Researcher: The target is a calcium/calmodulin-dependent protein kinase II association-domain-containing protein from Bacteroidota.

Target sequence: MKHLFICSTLLFVLPMACRQADTQTQTATTTFDEGKETAAILQVIEGETKCFFDGNYDCWAKHWVHQPYAMQAWNNDDGTYDAAIGWEKINAQGKEWIEKYYKNGKNVVHPVVKREKPQVKFYGENVAYLLWKQYNANSAKTHYIISQETRLMEKHDGAWQIANVSAFWNAKSRVSVDSLNAILP

Starting antibody Fv, numbered sequentially along each chain: VH: QVQLVQSGSELKKPGASVKVSCKASGYDFIGGAINWVRQAPGQGLEWMGWIYADSGEPTYAQGFTGRFVFSLDTSVSTAYLQISSLKAEDTAVYYCARSSRRFYRLITHKTAMDVWGQGTTVTVSS VL: DIQMTQSPSTLSASVGDRVTITCRASQSVFSFLAWYQQKPGKAPKLLIYKASTLQSGVPSRFSGSGSGTEFTLTISSLQPDDFATYYCQQYFSVSLTFGQGTKLEIK

Predicted complex (target, then binder):
Amino acid sequence: MKHLFICSTLLFVLPMACRQADTQTQTATTTFDEGKETAAILQVIEGETKCFFDGNYDCWAKHWVHQPYAMQAWNNDDGTYDAAIGWEKINAQGKEWIEKYYKNGKNVVHPVVKREKPQVKFYGENVAYLLWKQYNANSAKTHYIISQETRLMEKHDGAWQIANVSAFWNAKSRVSVDSLNAILP
Amino acid sequence: QVQLVQSGSELKKPGASVKVSCKASGYDFIGGAINWVRQAPGQGLEWMGWIYADSGEPTYAQGFTGRFVFSLDTSVSTAYLQISSLKAEDTAVYYCARSSRRFYRLITHKTAMDVWGQGTTVTVSS
Amino acid sequence: DIQMTQSPSTLSASVGDRVTITCRASQSVFSFLAWYQQKPGKAPKLLIYKASTLQSGVPSRFSGSGSGTEFTLTISSLQPDDFATYYCQQYFSVSLTFGQGTKLEIK
Repeated sequence: MKHLFICSTLLFVLPMACRQADTQTQTATTTFDEGKETAAILQVIEGETKCFFDGNYDCWAKHWVHQPYAMQAWNNDDGTYDAAIGWEKINAQGKEWIEKYYKNGKNVVHPVVKREKPQVKFYGENVAYLLWKQYNANSAKTHYIISQETRLMEKHDGAWQIANVSAFWNAKSRVSVDSLNAILP
Repeated sequence: QVQLVQSGSELKKPGASVKVSCKASGYDFIGGAINWVRQAPGQGLEWMGWIYADSGEPTYAQGFTGRFVFSLDTSVSTAYLQISSLKAEDTAVYYCARSSRRFYRLITHKTAMDVWGQGTTVTVSS
Repeated sequence: DIQMTQSPSTLSASVGDRVTITCRASQSVFSFLAWYQQKPGKAPKLLIYKASTLQSGVPSRFSGSGSGTEFTLTISSLQPDDFATYYCQQYFSVSLTFGQGTKLEIK
């Protein structure tokens, strides 16, 4: 264990008063717990979605990295794709959709999804890549449609934030409600 | 390649029924919705509603919730419009049109009608 | 229902002209607006969706702009094939609505 001591005895050397001979580079890093960090990341992912569909803009926006490289993208059934590149575009789309659902009152959409347990890869302590299979109910809730989901997460000032959302929809998939409830209750 | 082909023109008397078919080809029928659009002679376009191909769940526009019934047969990729108790005012061209399923995050949402059938003229006269 | 109002109802123009058709919504439809072209005896054809996105296969002389309540379809240089009736349509609400149409006639 490094120590340093001041220097109470070295009061006499003002320009060199602080000799940090005992400065450890990092003690907190020896306690990095991937399980705890994964749980925190999942709370951010779930919280971002909840805040969005609750119409809570401030809550939703704080879950994102506000940088030009932030991105969300997915494919569509008609063979097209959508990609919002940069926080500015993600934010503009998010505001538009939040206003759509909450200014009308009766058009509130609360999607029904079931998620398999994600695979998580950490790149150091401040970046994580996640992937999972997701089952998304159709609007009539008669069956589920499968998507392969990815997230890139960044830790800033002790808080995880979303840098990338990608969803790859299998538009031809059709999983019965009974079949899925037997597997993922 | 992507096509919607409708059944032929119909001449009907008041009080009869008609069933217009709309057969889809060249795309995954289950992944979309079929809209029905009416155009009376000399008039504009009027949206009647749609039916999702994956559930068979219809949505009817106001004014089309009674005598108008949307249905489909996914085994032959075909949507149907049935009009019962025909009135002279039902005289029109009836179009089917596809809407594709698009996503925003976890939301499926409505798209523009990118492919249209050729139309079916229904004439109701005594 | 959201009412869609087009202007003008009829427009006379010559080949090569630049024409503009306006569509107004009774409340905001954001960017959920489409434009269709219809020729006599034919089905409508999608030109533009999401207010400004050109449908595949549509000539680049067609363009759309606007958001909220005011929308414009522009044809930069009219061709003989462009004489038709044009409809705007909102798809923001659960009940879709068309404008009343604009007939574009040869002068």

Modeller: All structures and outcomes here are computed predictions, with no experiment behind them.

Researcher: The first candidate pairs heavy-chain H:p.Gly31Trp with light-chain L:p.Phe32Met. In CDR-H1, the glycine grazes the target's Asp77, and in CDR-L1, the phenylalanine rests on its Trp97. What happens?

Modeller: It comes out behind in the prediction, so the starting design remains the baseline. H:Trp31 reaches Ile145 and the Ala171 backbone, while L:Met32 touches Trp97 and Lys100. However, H:Arg101 loses its backbone hydrogen bond with Asp77 and its bond to Ala171. The tryptophan may displace it, though either edit could be responsible.

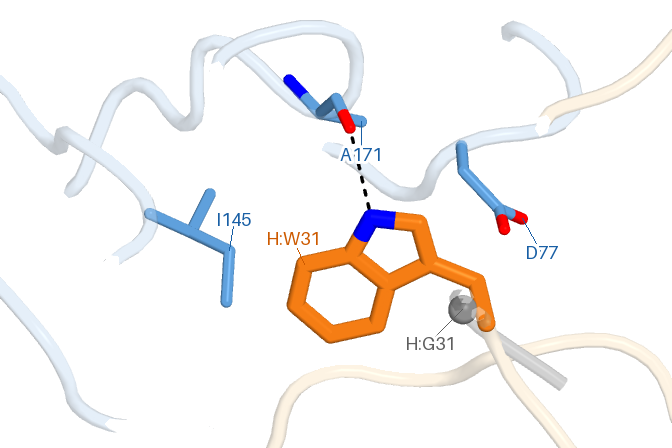
H:p.Gly31Trp near Asp77, Ile145 and Ala171, with the old binder overlaid on the new pose, the old residue gray, the new orange and the target blue. The close-ups each come from a single predicted structure, whose polar contacts are dashed; only those that persist from model to model count as bonds in the text.

Researcher: What about H:p.Leu106Thr? This CDR-H3 leucine lies against Thr49, Phe53, Pro111 and Val113.

Modeller: The predicted effect is positive, and this becomes the baseline. H:Thr106 keeps only Pro111 and Val113. Less contact is no obvious explanation for a gain, but a shorter side chain may let the loop settle more easily.

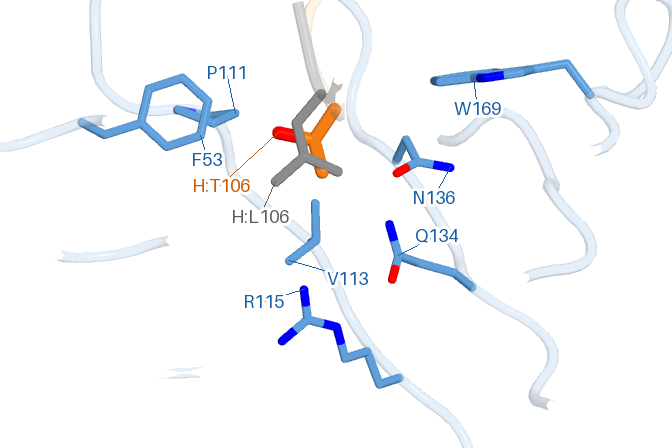
H:p.Leu106Thr with Phe53, Pro111 and Val113.

Researcher: Two residues along, H:Thr108 just brushes Ser139 and Ile145. How does H:p.Thr108Ile fare?

Modeller: It comes out about level, and the baseline stays. The isoleucine finds Trp169, a reasonable hydrophobic partner, without any clear predicted benefit.

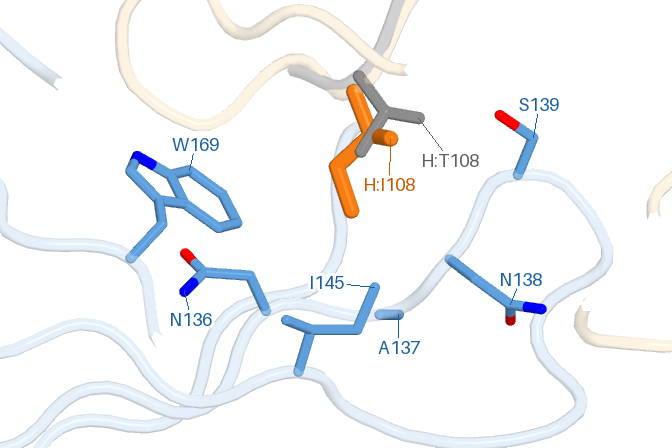
H:p.Thr108Ile with Ser139, Ile145 and Trp169.

Researcher: Take H:p.Tyr52Glu with H:p.Arg105His. The CDR-H2 tyrosine hardly reaches Ser139, while the CDR-H3 arginine forms a salt bridge with Glu48 and leans on Phe52.

Modeller: This candidate comes out ahead in the prediction, and both edits carry forward. H:Glu52 hydrogen-bonds to Ser139. H:His105 hydrogen-bonds to Glu48 and nestles against it, Thr49, Phe52 and Phe53. A compact polar ring plausibly suits a helix offering both an acid and aromatics, although the credit cannot be split between the edits.

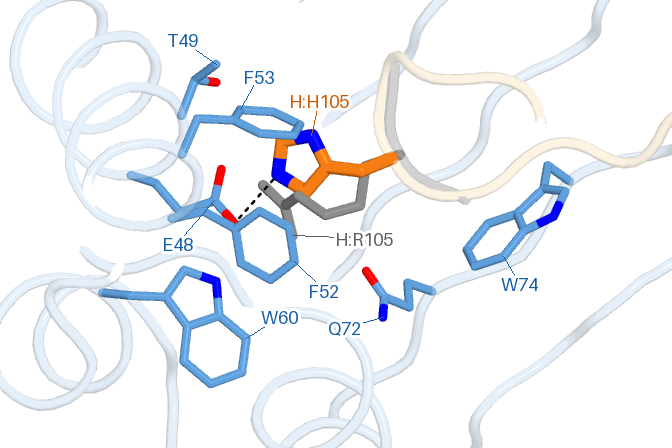
H:p.Arg105His with Glu48, Thr49, Phe52 and Phe53.

Researcher: H:His109, also in CDR-H3, sits against Trp97. What does H:p.His109Tyr do?

Modeller: The predicted effect is neutral, so the histidine stays. Tyrosine meets the same tryptophan while a few contacts elsewhere fade. One ring seems to serve about as well as the other here.

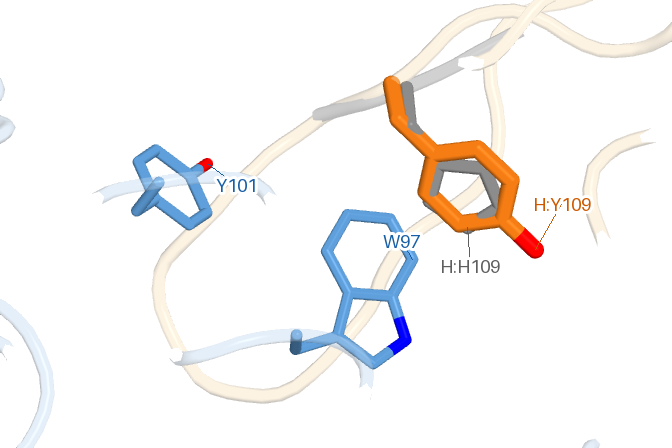
H:p.His109Tyr with Trp97 and Tyr101.

Researcher: And H:p.Tyr104Val? That CDR-H3 tyrosine touches Phe52, Trp74, Gln93 and Trp97.

Modeller: Valine comes out behind in the prediction and is dropped. It retains the tryptophans but loses Phe52 and Gln93. This aromatic pocket, lined by helices and a strand, probably needs a large ring to span it.

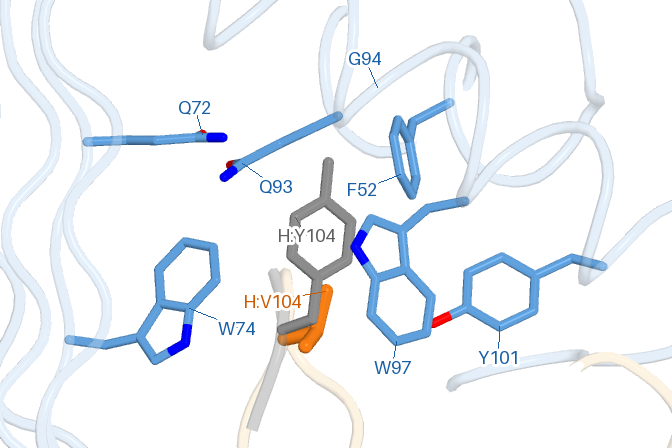
H:p.Tyr104Val with Phe52, Trp74, Gln93 and Trp97.

Researcher: Consider H:p.Asp54Asn with L:p.Phe30Leu. The CDR-H2 aspartate contacts His143 and hydrogen-bonds through its backbone to Arg174. The CDR-L1 phenylalanine lies along Glu96 and Glu99.

Modeller: The prediction is essentially unchanged, and neither edit is kept. H:Asn54 loses His143 but preserves the backbone bond, which needs no side-chain charge. L:Leu30 keeps both glutamates and adds Lys100, suggesting that a ring is dispensable there.

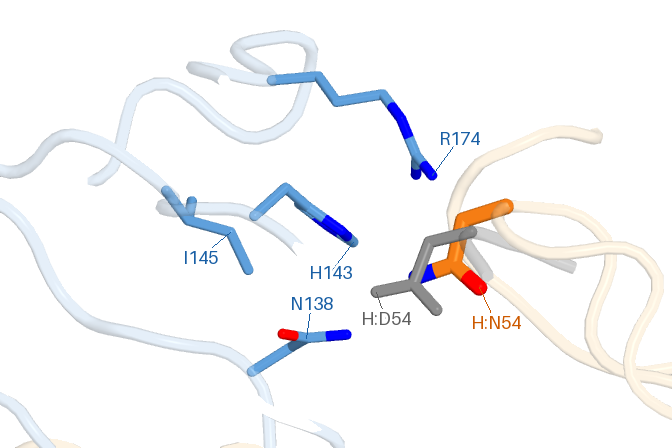
H:p.Asp54Asn with His143 and Arg174.

Researcher: In CDR-H3, H:Arg101 packs against Asp77, forms a salt bridge with it and hydrogen-bonds to the Ala171 backbone. H:Arg102 touches Asn76 and pairs with Asp78. What follows from H:p.Arg101Lys with H:p.Arg102Asn?

Modeller: The predicted effect is strongly negative, so the baseline holds. H:Lys101 makes only a backbone hydrogen bond with Asp77, and H:Asn102 touches only Asn76. Both salt bridges to this acidic loop vanish. Lysine is still positive, but may lack the reach and branched tip to engage Asp77 and Ala171 together. This pair alone cannot show which loss matters more.

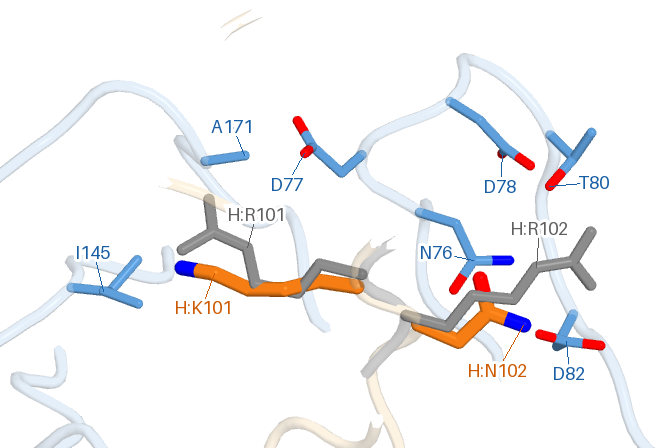
H:p.Arg101Lys and H:p.Arg102Asn with Asn76, Asp77, Asp78 and Ala171.

Researcher: What of H:p.Arg102Gly with L:p.Phe30Thr? Again, the arginine meets Asn76 and Asp78, and the phenylalanine meets Glu96 and Glu99.

Modeller: Together they come out ahead in the prediction and enter the baseline. H:Gly102 only skims Asn76, while L:Thr30 keeps both glutamates. Backbone hydrogen bonds return between H:Arg101 and Asp77 and between L:Ser31 and Glu96, and H:Thr106 reaches Phe53. Glycine may ease the loop's turn, or threonine may better suit the acidic helix. Either way, the salt bridge from H:Arg102 appears expendable.

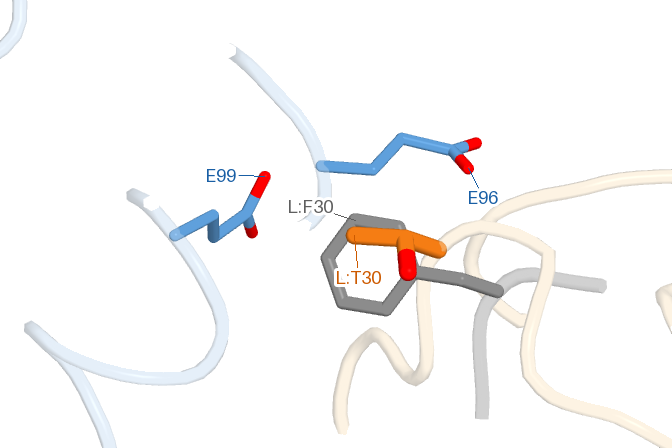
L:p.Phe30Thr with Glu96 and Glu99.

Researcher: Now H:p.Arg101Leu with H:p.His109Tyr. The arginine holds Asp77 and Ala171, and the histidine at this stage has no consistent partner.

Modeller: The predicted effect is negative, and both are set aside. H:Tyr109 reaches Trp97, but H:Leu101 retains only the backbone bond with Asp77, and H:Asp54 lets go of His143 and Arg174. Since the tyrosine was neutral on an earlier baseline, I suspect the loss of arginine's polar contacts.

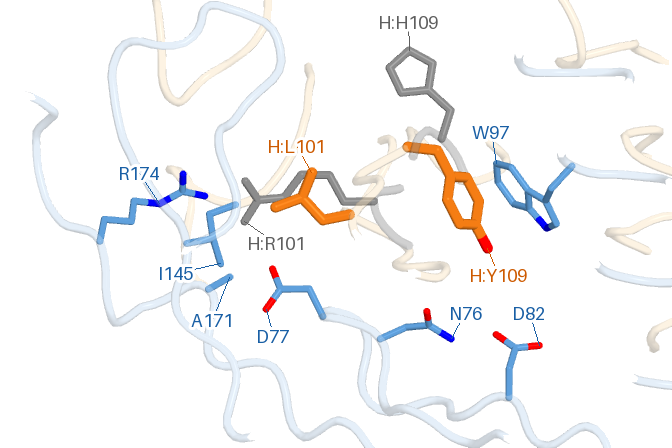
H:p.Arg101Leu and H:p.His109Tyr with Asp77, Trp97 and Ala171.

Researcher: H:Thr106 now rests on Phe53 and Pro111. Where does H:p.Thr106Gly land?

Modeller: About level in the prediction, so threonine remains. Glycine makes only glancing contact with Pro111 and nearby residues, while H:Ile107 picks up Val109. With threonine ahead of leucine and glycine comparable to threonine, small size seems more useful here than hydrophobic packing.

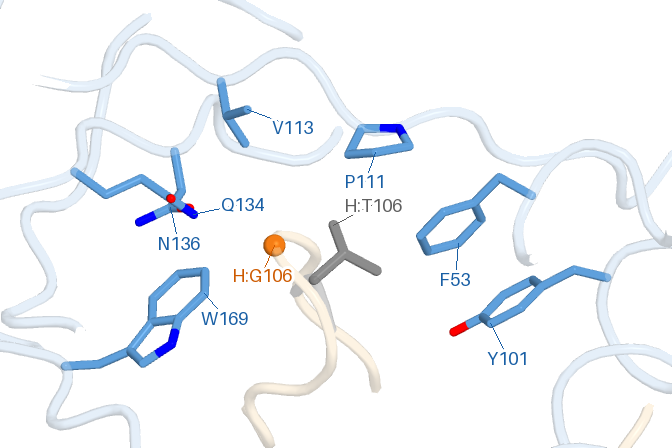
H:p.Thr106Gly with Phe53, Pro111 and Val113.

Researcher: How about H:p.Gly31Asn on its own, where the glycine grazes Asp77?

Modeller: It comes out behind in the prediction and is not kept. Asparagine presses against Asp77 with no notable loss elsewhere, so the contacts do not explain the result. Like the tryptophan candidate, it is consistent with CDR-H1 needing glycine's small size or backbone freedom.

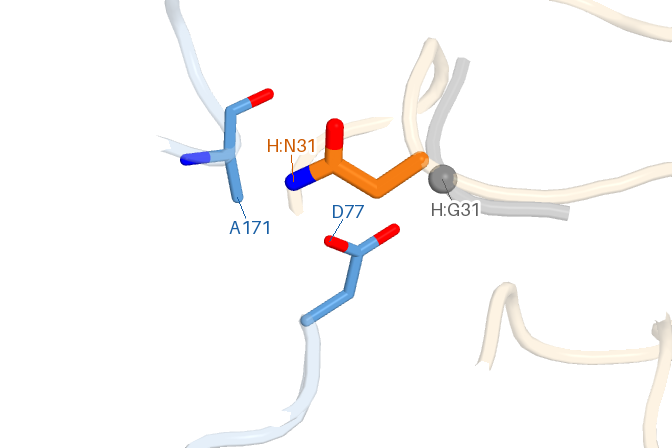
H:p.Gly31Asn with Asp77 and Ala171.

Researcher: This candidate combines H:p.Ser100Arg and L:p.Ser95Pro. The CDR-H3 serine brushes Asp78, and the CDR-L3 serine has no lasting contact with the target.

Modeller: The predicted effect is neutral, leaving the baseline as it is. L:Pro95 also stays off the target. H:Arg100 forms a salt bridge with Asp77, but H:Arg101 loses its backbone bond there, so the extra charge may merely trade one interaction for another.

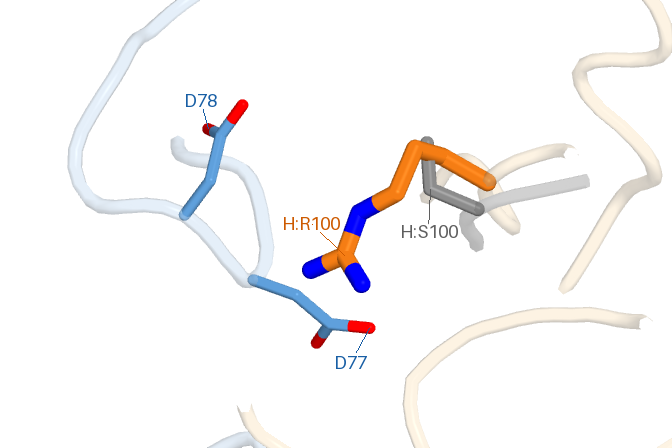
H:p.Ser100Arg with Asp77 and Asp78.

Researcher: What if H:p.Thr108Ile and H:p.His109Tyr come together? In this baseline the threonine touches Trp97, and the histidine has no regular partner.

Modeller: The pair comes out behind in the prediction and is discarded, although each was neutral alone on an earlier baseline. H:Ile108 turns to Trp169 and H:Tyr109 takes Trp97, while H:His105 and H:Thr106 both lose Phe53. The added bulk may shift the loop away from that helix.

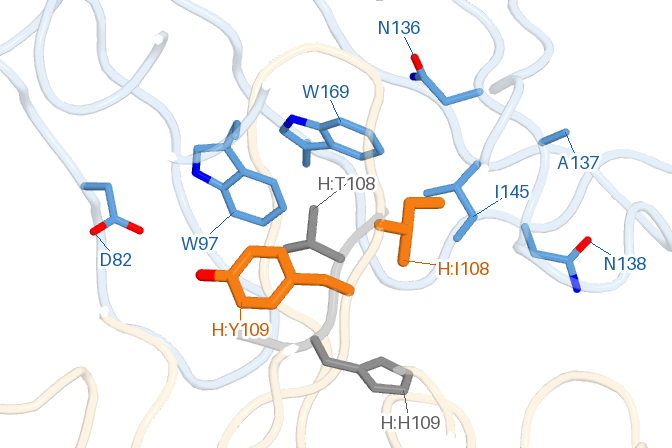
H:p.Thr108Ile and H:p.His109Tyr with Trp97 and Trp169.

Researcher: Then there is H:p.Lys110Asn with L:p.Phe32Val. The CDR-H3 lysine lies against Asn76 and Asp78, forming a salt bridge with the latter. The phenylalanine covers Glu96, Trp97 and Lys100.

Modeller: This candidate comes out far behind in the prediction, so the baseline stands. Neither replacement keeps a stable contact, and L:Ser31 loses its backbone bond to Glu96. Both side chains are probably too short, and asparagine also lacks the charge. Their separate costs are unknown, though the candidate with methionine at L:32 also fell behind.

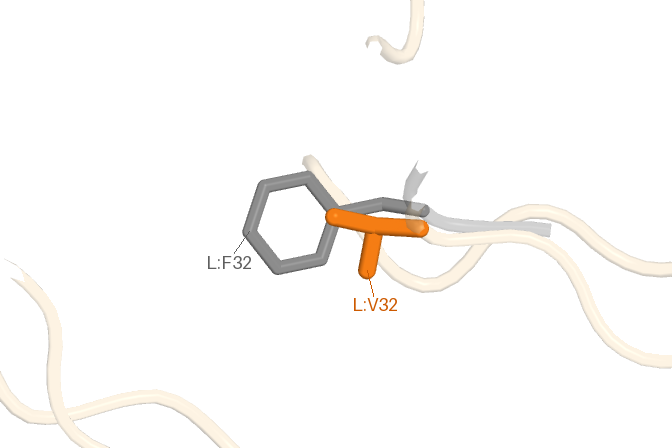
L:p.Phe32Val, with the old binder overlaid on the new pose and no target residue near enough to draw.

Researcher: What does H:p.Arg101Met do by itself, replacing the arginine that engages Asp77 and Ala171?

Modeller: Its predicted effect is negative, and the arginine stays. Methionine keeps the backbone bond with Asp77 and touches Ile145, but loses the salt bridge and the bond to Ala171. This isolates the position, and together with the lysine and leucine candidates suggests that arginine's guanidinium group supplies something that length or charge alone cannot.

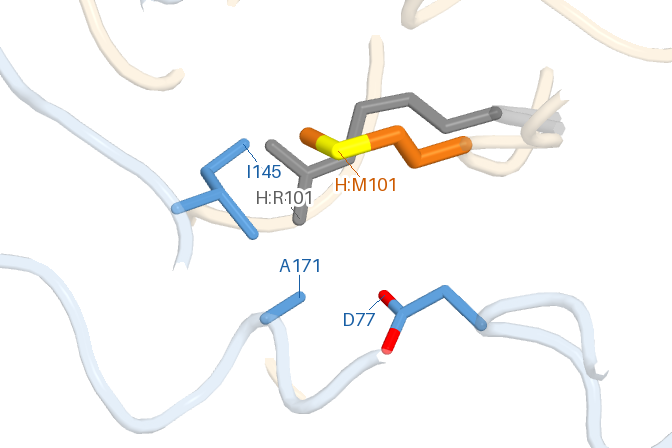
H:p.Arg101Met with Asp77, Ile145 and Ala171.

Researcher: Which design is best overall?

Modeller: The one carrying H:p.Tyr52Glu, H:p.Arg102Gly, H:p.Arg105His, H:p.Leu106Thr and L:p.Phe30Thr. It comes out far ahead of the start in the prediction, with a confidently modelled interface.

Final sequence: VH: QVQLVQSGSELKKPGASVKVSCKASGYDFIGGAINWVRQAPGQGLEWMGWIEADSGEPTYAQGFTGRFVFSLDTSVSTAYLQISSLKAEDTAVYYCARSSRGFYHTITHKTAMDVWGQGTTVTVSS VL: DIQMTQSPSTLSASVGDRVTITCRASQSVTSFLAWYQQKPGKAPKLLIYKASTLQSGVPSRFSGSGSGTEFTLTISSLQPDDFATYYCQQYFSVSLTFGQGTKLEIK

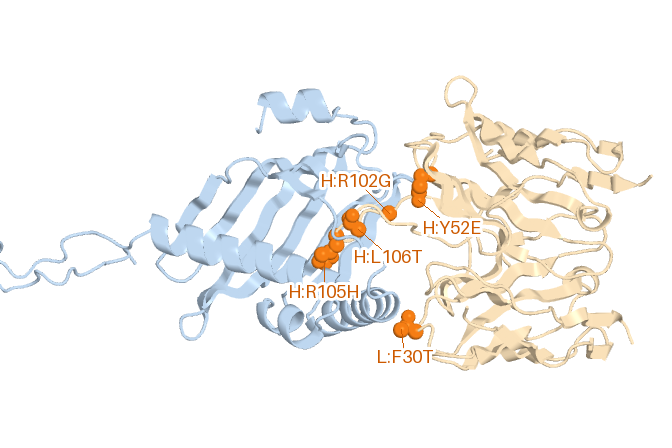
The whole final complex, with the target pale blue, the binder pale orange and the changed side chains as orange spheres.

Researcher: So what does this target want from a binder?

Modeller: The predictions favor a CDR-H3 that serves both an acidic loop and an aromatic pocket. The clearest preferences are arginine at H:101, linking Asp77 and Ala171, and a large aromatic at H:104, among Phe52, Trp74 and Trp97. The model also places H:Phe103 against Asn76, Asp77 and Trp169, and H:Ile107 against Ile145 and Trp169, though neither is varied here.

Paired edits give less certain support for a long positive side chain at H:110 beside Asp78, histidine at H:105 between Glu48 and the phenylalanines, and an aromatic at L:32 against the Trp97 helix. The best design also has glutamate at H:52, glycine at H:102 and a small polar residue at L:30.

The predictions favor keeping H:106 small and H:31 as glycine. They disfavor replacing H:Arg101, shrinking H:Tyr104, shortening H:Lys110 and L:Phe32 together, or enlarging H:108 and H:109 at once. Extra contacts alone do not reliably help, particularly when they come at the expense of existing ones.